The target was a TlpA family protein disulfide reductase from Tenacibaculum, possibly a single domain of it: MRKLLAIVTIFVLVGCINTKEEPVPFSSEALADTFIGEDEQPITLQEVLNKYKGKKVMLEVCASWCKDCILGLHYVNKLKEKYPDVAFVFLSLDRTLPRWKRGIERFDFNGDHYFLKSEWDGAFGEFINLDQIPRYMVINEVGNISLMRAHKPQDPKLEKALQ

The starting design was a 65-residue minibinder: ELLENIEELERLYKQLEKLFDQYKDFFEENEEVDDDDEDVLKAEEEIYIVWREYIKVLREIEKAR

Structure prediction before any mutation:
Amino acid sequence: MRKLLAIVTIFVLVGCINTKEEPVPFSSEALADTFIGEDEQPITLQEVLNKYKGKKVMLEVCASWCKDCILGLHYVNKLKEKYPDVAFVFLSLDRTLPRWKRGIERFDFNGDHYFLKSEWDGAFGEFINLDQIPRYMVINEVGNISLMRAHKPQDPKLEKALQ
Amino acid sequence: ELLENIEELERLYKQLEKLFDQYKDFFEENEEVDDDDEDVLKAEEEIYIVWREYIKVLREIEKAR
Repeated sequence: MRKLLAIVTIFVLVGCINTKEEPVPFSSEALADTFIGEDEQPITLQEVLNKYKGKKVMLEVCASWCKDCILGLHYVNKLKEKYPDVAFVFLSLDRTLPRWKRGIERFDFNGDHYFLKSEWDGAFGEFINLDQIPRYMVINEVGNISLMRAHKPQDPKLEKALQ
Repeated sequence: ELLENIEELERLYKQLEKLFDQYKDFFEENEEVDDDDEDVLKAEEEIYIVWREYIKVLREIEKAR
């Protein structure tokens, strides 16, 4: 009885303190996944993240063939206006480089662009359990994931992670 | 007027839905179609035109609030 009461008391205090969500590092395999940059040259996820060290990153996995992606841009661009110190990065599942480039030219994907050559089931996609787009993530100033998943730009968790 | 713009937004949303349904075979994994095929380019242009008008109307609604 007293042992159970002490366990419950300690568990409640420890639970409140120790249930904080911690940022998640990318795996070695995900960091080695090779994207294509706008210059059509290979670049790894690690190299992309190194460019943004010191800034939060809002990462969207998207495509120009994705209705919800292009409709969501209105709200993404409001976040970009509100958080000018955040890097906005788009990682594309367009089928080919020409379709990707036309999508960038037509729509308001305002930020930095990479092509997800490994698609859904490569090392990056597998690590994040990529199963739906648009997919929003937030990466903190040191390259760790502070928000693993959102699917709407209006999700309160997304803006909270950018603050 | 705000009500007219809300009705127009709904119409444009439904028009976008129809275009994406109509053209899904060009954009999904069934890839016998060249990137510069005239029908692909036309589909992309039609979607872009309706999307632009949708965003324009959405911005007008937001200015009126």

The site combined a hydrophobic stretch of the target (W65, I70, L71 and F107) with many basic residues, including K67, K78, R95, R99, R102 and R106. The binder's first helix lay against W65 and K67, the following loop reached T96 and R99, and its second helix ran from R102 and R106 to H74 and K78. All structures and effects described here came from a prediction model, and real binding may differ.

The first step made E44Y and R59T in the binder's second helix. E44 had formed salt bridges with the target's R102 and R106, and R59 with its D108. Predicted affinity was much lower than for the starting design. Y44 hydrogen-bonded to S64 and rested against R99 and R102, while T59 only grazed H74. The lost charge pairs were the likely cost, though the two changes could not be separated.

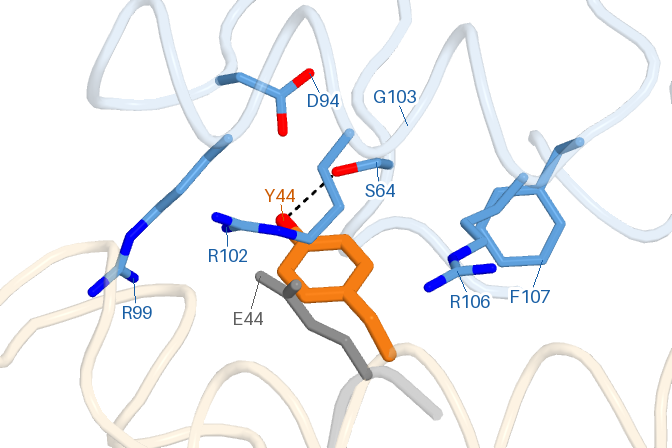
E44Y near the target's S64, R99, R102 and R106, with the old side chain in gray, the new one in orange and target residues in blue. In every panel, a dashed line is a polar contact in that particular model; some don't hold up in repeat predictions, and the text doesn't count them.

Again from the starting design, E44G removed the same glutamate, and W51M replaced a tryptophan that sat against the target's I70, F107 and D108 and hydrogen-bonded to the I70 backbone. The predicted effect was strongly negative. G44 hardly reached R106, and M51 kept I70 and F107 but lost D108 and the hydrogen bond. Glycine also tends to destabilize helices, which may have added to the loss.

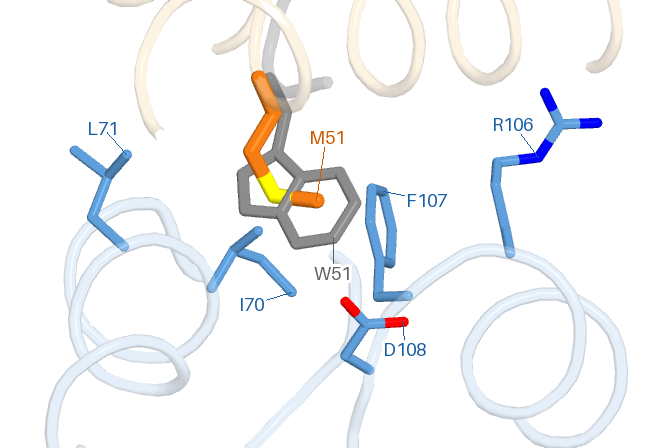
W51M beside the target's I70, F107 and D108.

Next came E17F, at a first-helix residue lying against the target's K67, and E44K, which reversed the charge facing R102 and R106. The pair was predicted to be highly deleterious. The binder shifted, neither new residue held a steady contact, and its F20 lost W65 and C66. Repulsion between the lysine and the arginines could have contributed.

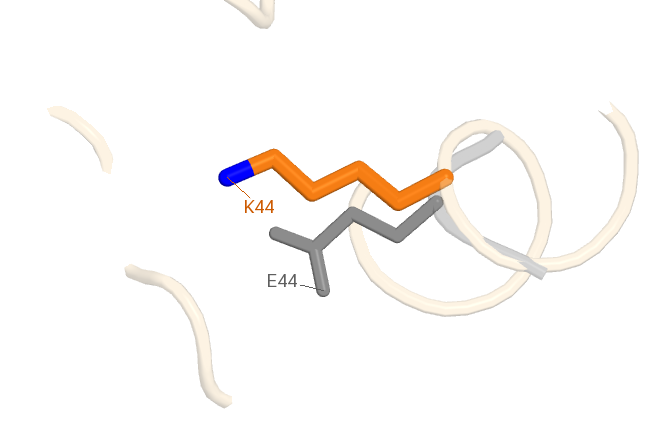
E44K with the old binder laid onto the new pose, where no target residue is close enough to be drawn.

V33I altered a loop residue with a backbone hydrogen bond to the target's R99, and E45A removed a second-helix salt bridge to R106. Predicted affinity was about the same, and the starting design stayed. Both new residues had only marginal contact with those arginines, suggesting that neither interaction was essential.

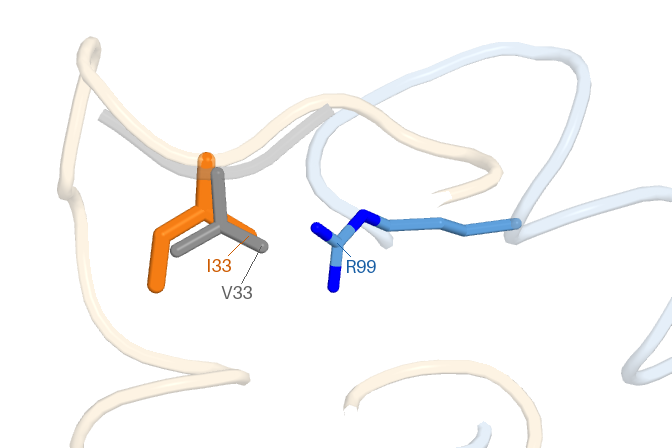
V33I next to the target's R99.

E17S and F27Q changed first-helix residues that had rested on the target's K67 and W65, respectively. Predicted affinity was higher, and this became the best design so far. S17 hydrogen-bonded to K67, while Q27 lay against R95, made a backbone hydrogen bond with it and also bonded to R99. The binder's Y23 now covered W65, although W51 lost its bond to I70. Polar groups plausibly suited these basic neighbors, but neither change was tested alone.

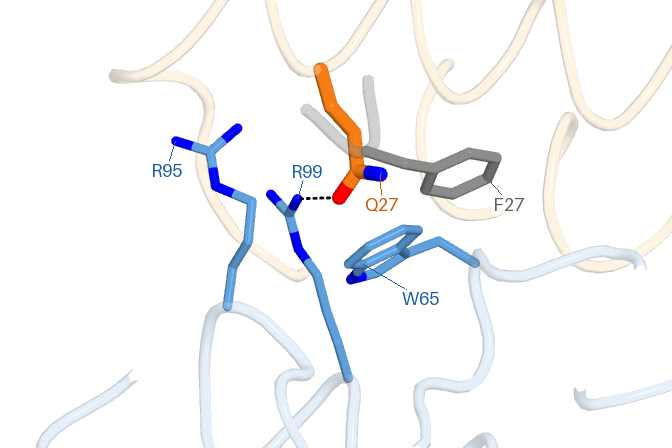
F27Q among the target's W65, R95 and R99.

On that new background, E45P and Y48W replaced two neighbors of the target's R106, the first salt-bridged to it and the second leaning on it. Predicted affinity was far lower. W48 kept its contact and added a hydrogen bond to the R106 backbone, but P45 scarcely touched the arginine, and the binder's D35 and L41 lost contacts with R102. Since alanine had been tolerated at 45, distortion of the helix by proline seemed likelier than the missing bridge to be responsible, though the bulkier tryptophan may have contributed.

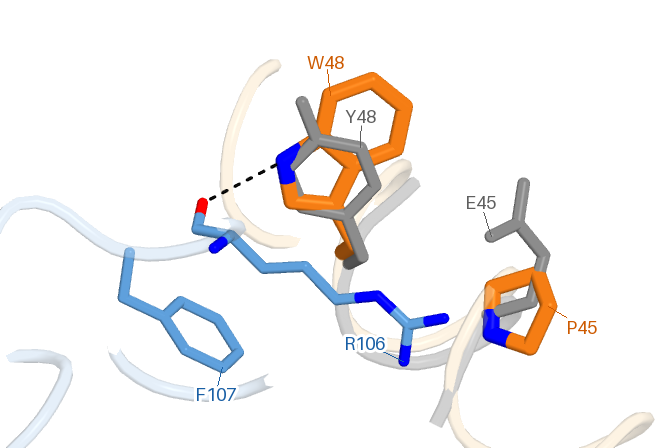
Y48W and E45P beside the target's R106 and F107.

The following step made Y13D and K24V in the first helix. Y13 had hydrogen-bonded to the target's K67 and touched L71, whereas K24 had no steady partner. The pair was predicted to be beneficial, and it joined E17S and F27Q in the best design so far, the base for the steps that followed. D13 formed a salt bridge and a backbone hydrogen bond with K67, and V24 settled against W65. The charge pair, the nonpolar contact or the removal of a lysine near a basic surface could each have helped.

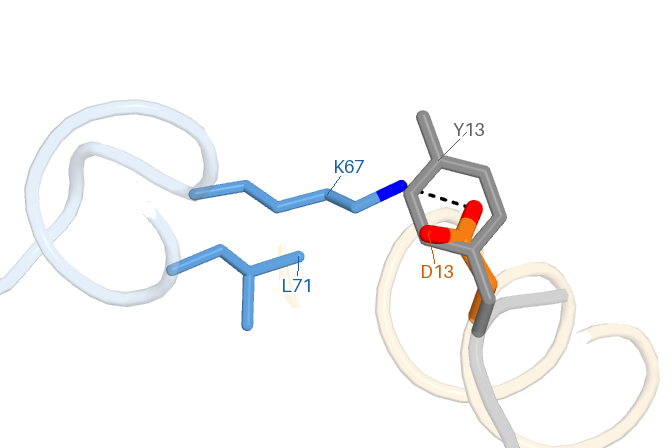
Y13D with the target's K67 and L71.

E29N changed a first-helix residue without a steady contact, and Y48E replaced the ring against the target's R106. The predicted effect was neutral, so neither was kept. N29 likewise found no partner. E48 formed a salt bridge with R106 while the binder's E45 lost its own, so one bridge may simply have replaced another.

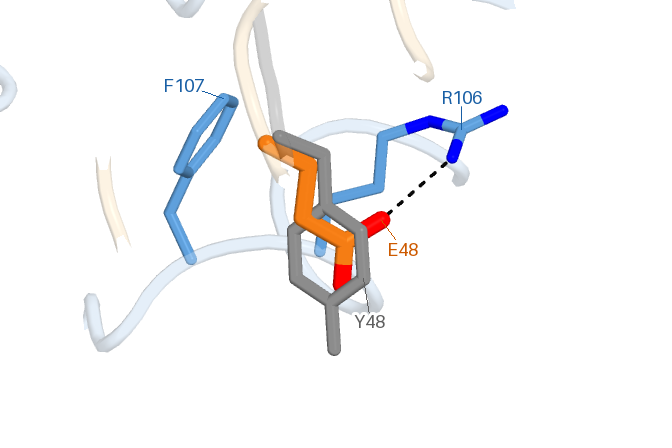
Y48E near the target's R106 and F107.

E28D shortened a first-helix side chain that only brushed the target's R95, and D36E lengthened a loop residue with no stable contact. Predicted affinity was essentially unchanged, and the pair was not adopted. D28 gained a salt bridge with R95, and E36 with R102. Both arginines already had acidic partners, which may be why more added little.

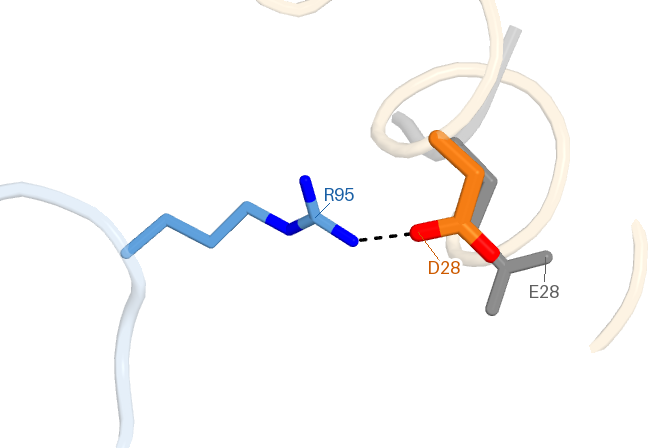
E28D facing the target's R95.

V24L enlarged the residue on the target's W65, and E44W replaced the glutamate that bridged R102 and R106 and now also bonded to the R106 backbone. The predicted effect was negative. L24 still met W65, and W44 spread over S64, R102, G103 and F107. That broad contact apparently did not make up for the charge pairs, although the leucine could not be ruled out as a cause.

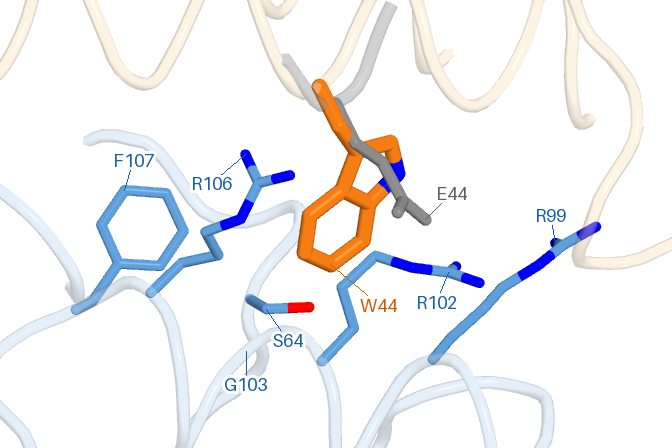
E44W among the target's S64, R102, G103, R106 and F107.

In the next step, E28L changed the residue at the edge of the target's R95, and Y54E replaced a second-helix ring lying on L71. Predicted affinity was lower. L28 remained peripheral, E54 still touched L71, and the binder's Q27 lost its backbone bond to R95. A carboxylate is a poor partner for leucine, which offered a possible explanation, as did the loss of an acid near R95.

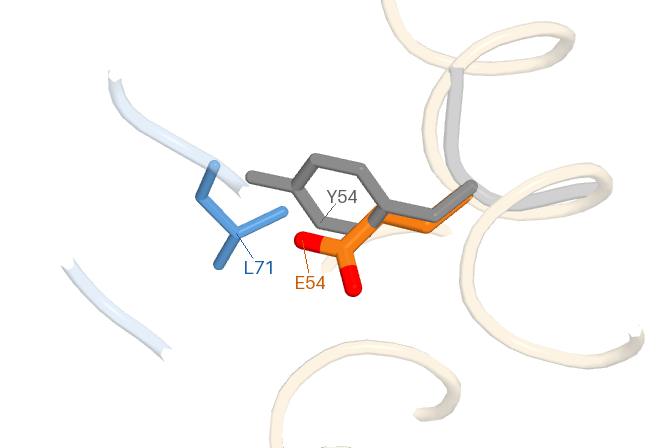
Y54E against the target's L71.

Y23W enlarged the first-helix ring on the target's W65, while E44K again put a positive charge in place of the bridges to R102 and R106. This combination was predicted to be strongly deleterious. W23 kept W65 and reached R99, but K44 made only faint contact with R99 and R102. Both designs containing K44 had suffered large predicted losses, pointing to charge repulsion.

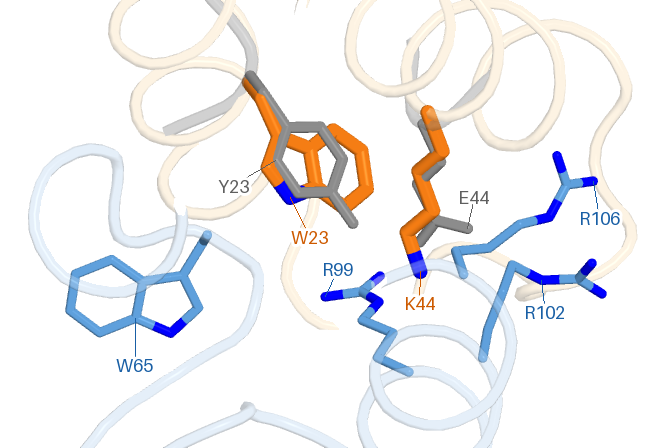
E44K and Y23W with the target's W65, R99, R102 and R106.

E31K reversed a loop charge paired with the target's R95, and W51Y changed the ring against I70, F107 and D108. The pair was predicted to be neutral and was left out. K31 had no steady contact, but the binder's E28 took over the bridge to R95. Y51 lay against I70, L71 and F107 and hydrogen-bonded to D108, so a smaller aromatic ring appeared adequate there.

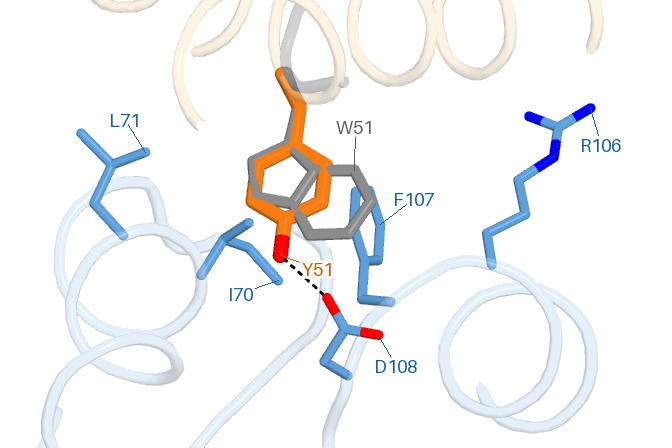
W51Y among the target's I70, L71, F107 and D108.

Q27L replaced the glutamine bonded to the target's R95 and R99, and Y48F removed the hydroxyl from the ring on R106. Predicted affinity hardly moved, and the best design so far stood. L27 only skimmed the arginines, F48 stayed on R106, and the binder's V33 regained a backbone bond to R99. The glutamine's bonds thus seemed replaceable, cautioning against crediting them with the earlier gain.

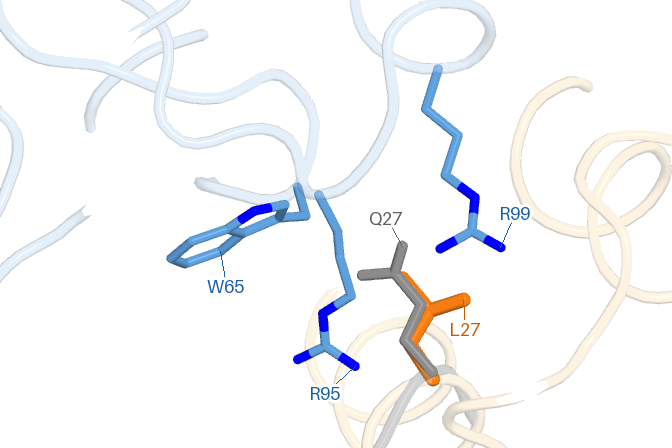
Q27L near the target's W65, R95 and R99.

D13W replaced the aspartate paired with the target's K67, and L41W enlarged a second-helix residue resting on R102. The changes were predicted to be deleterious. W13 had little contact with K67 or L71, W41 stayed on R102, and the binder's E44 lost its bond to the R106 backbone. The result fitted a preference for an acid at 13, though bulk at 41 may also have mattered.

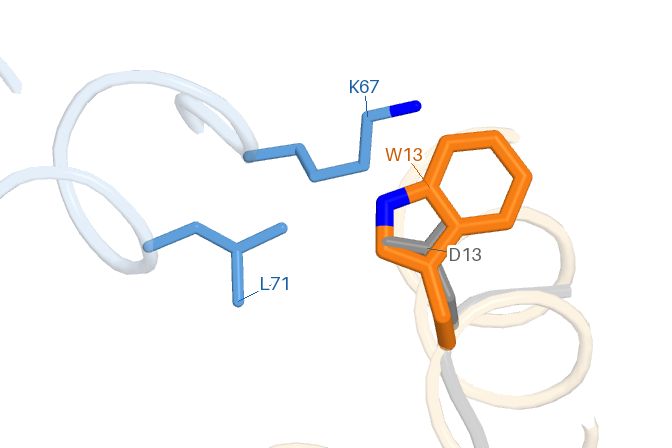
D13W beside the target's K67 and L71.

E44H replaced the acid between the target's R102 and R106, and I47V trimmed a nearby residue on F107. Predicted affinity was lower. H44 lay against R102, R106 and F107 without salt bridges, V47 still reached F107, and the binder's Q27 lost its hold on R95. As with the other replacements at 44, the missing negative charge was the likeliest cause.

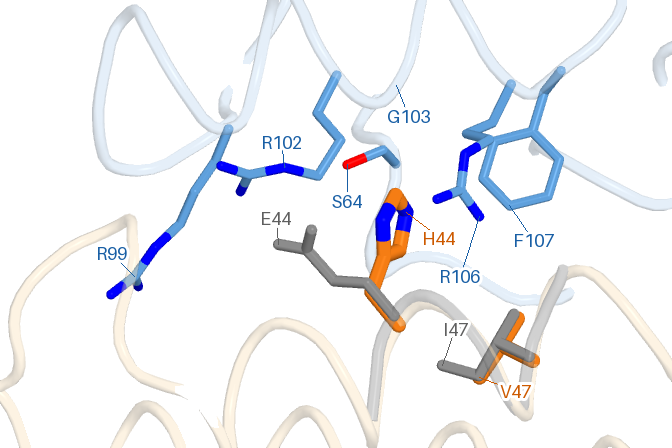
E44H and I47V near the target's R102, R106 and F107.

S17T added a methyl group to the serine bonded to the target's K67, and E31K again reversed the charge paired with R95. The predicted effect was neutral, and neither was carried forward. T17 preserved the hydrogen bond, K31 was barely in contact with R95, and the binder's E28 once more supplied the salt bridge, probably compensating.

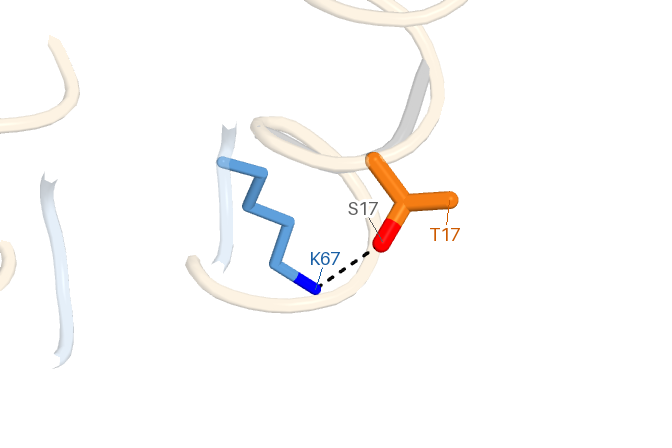
S17T next to the target's K67.

The best design overall carried Y13D, E17S, K24V and F27Q, with higher predicted affinity than the start and a confidently modelled interface: ELLENIEELERLDKQLSKLFDQYVDFQEENEEVDDDDEDVLKAEEEIYIVWREYIKVLREIEKAR

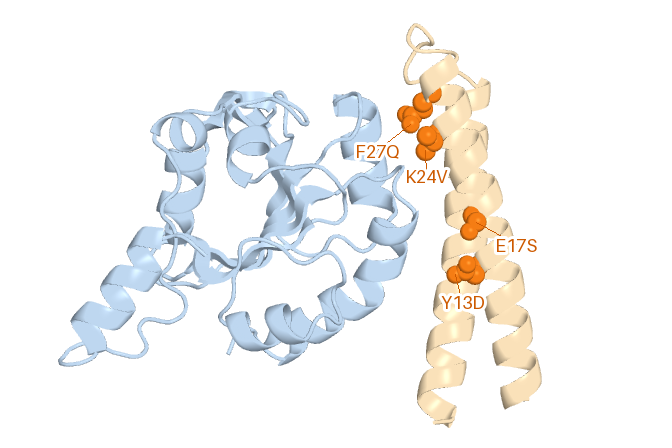
The whole final complex, with the target in pale blue, the binder in pale orange and the side chains that differ from the start as orange spheres.

For this target, the predictions favored acidic side chains facing the basic residues and nonpolar ones covering the hydrophobic stretch. The clearest preference was for glutamate at binder position 44, between the target's R102 and R106. Every design that replaced it had lower predicted affinity, although each also carried a second change. Near K67, the predictions favored aspartate at 13 and a small hydroxyl side chain at 17. The binder's F20, Y23 and V24 covered W65, while I70, F107 and L71 were met by an aromatic residue at 51, tryptophan or tyrosine, and by Y54. Its D35, L58 and E62 also held the interface but were never varied.

Positions 27, 31 and 48 were more permissive, as was 45 when given alanine, and extra salt bridges to arginines that already had partners brought no predicted gain. The predictions argued most strongly against lysine or other nonacidic residues at 44, and more tentatively against proline within the second helix, tryptophan at 13 or 41, and an acid facing the target's L71.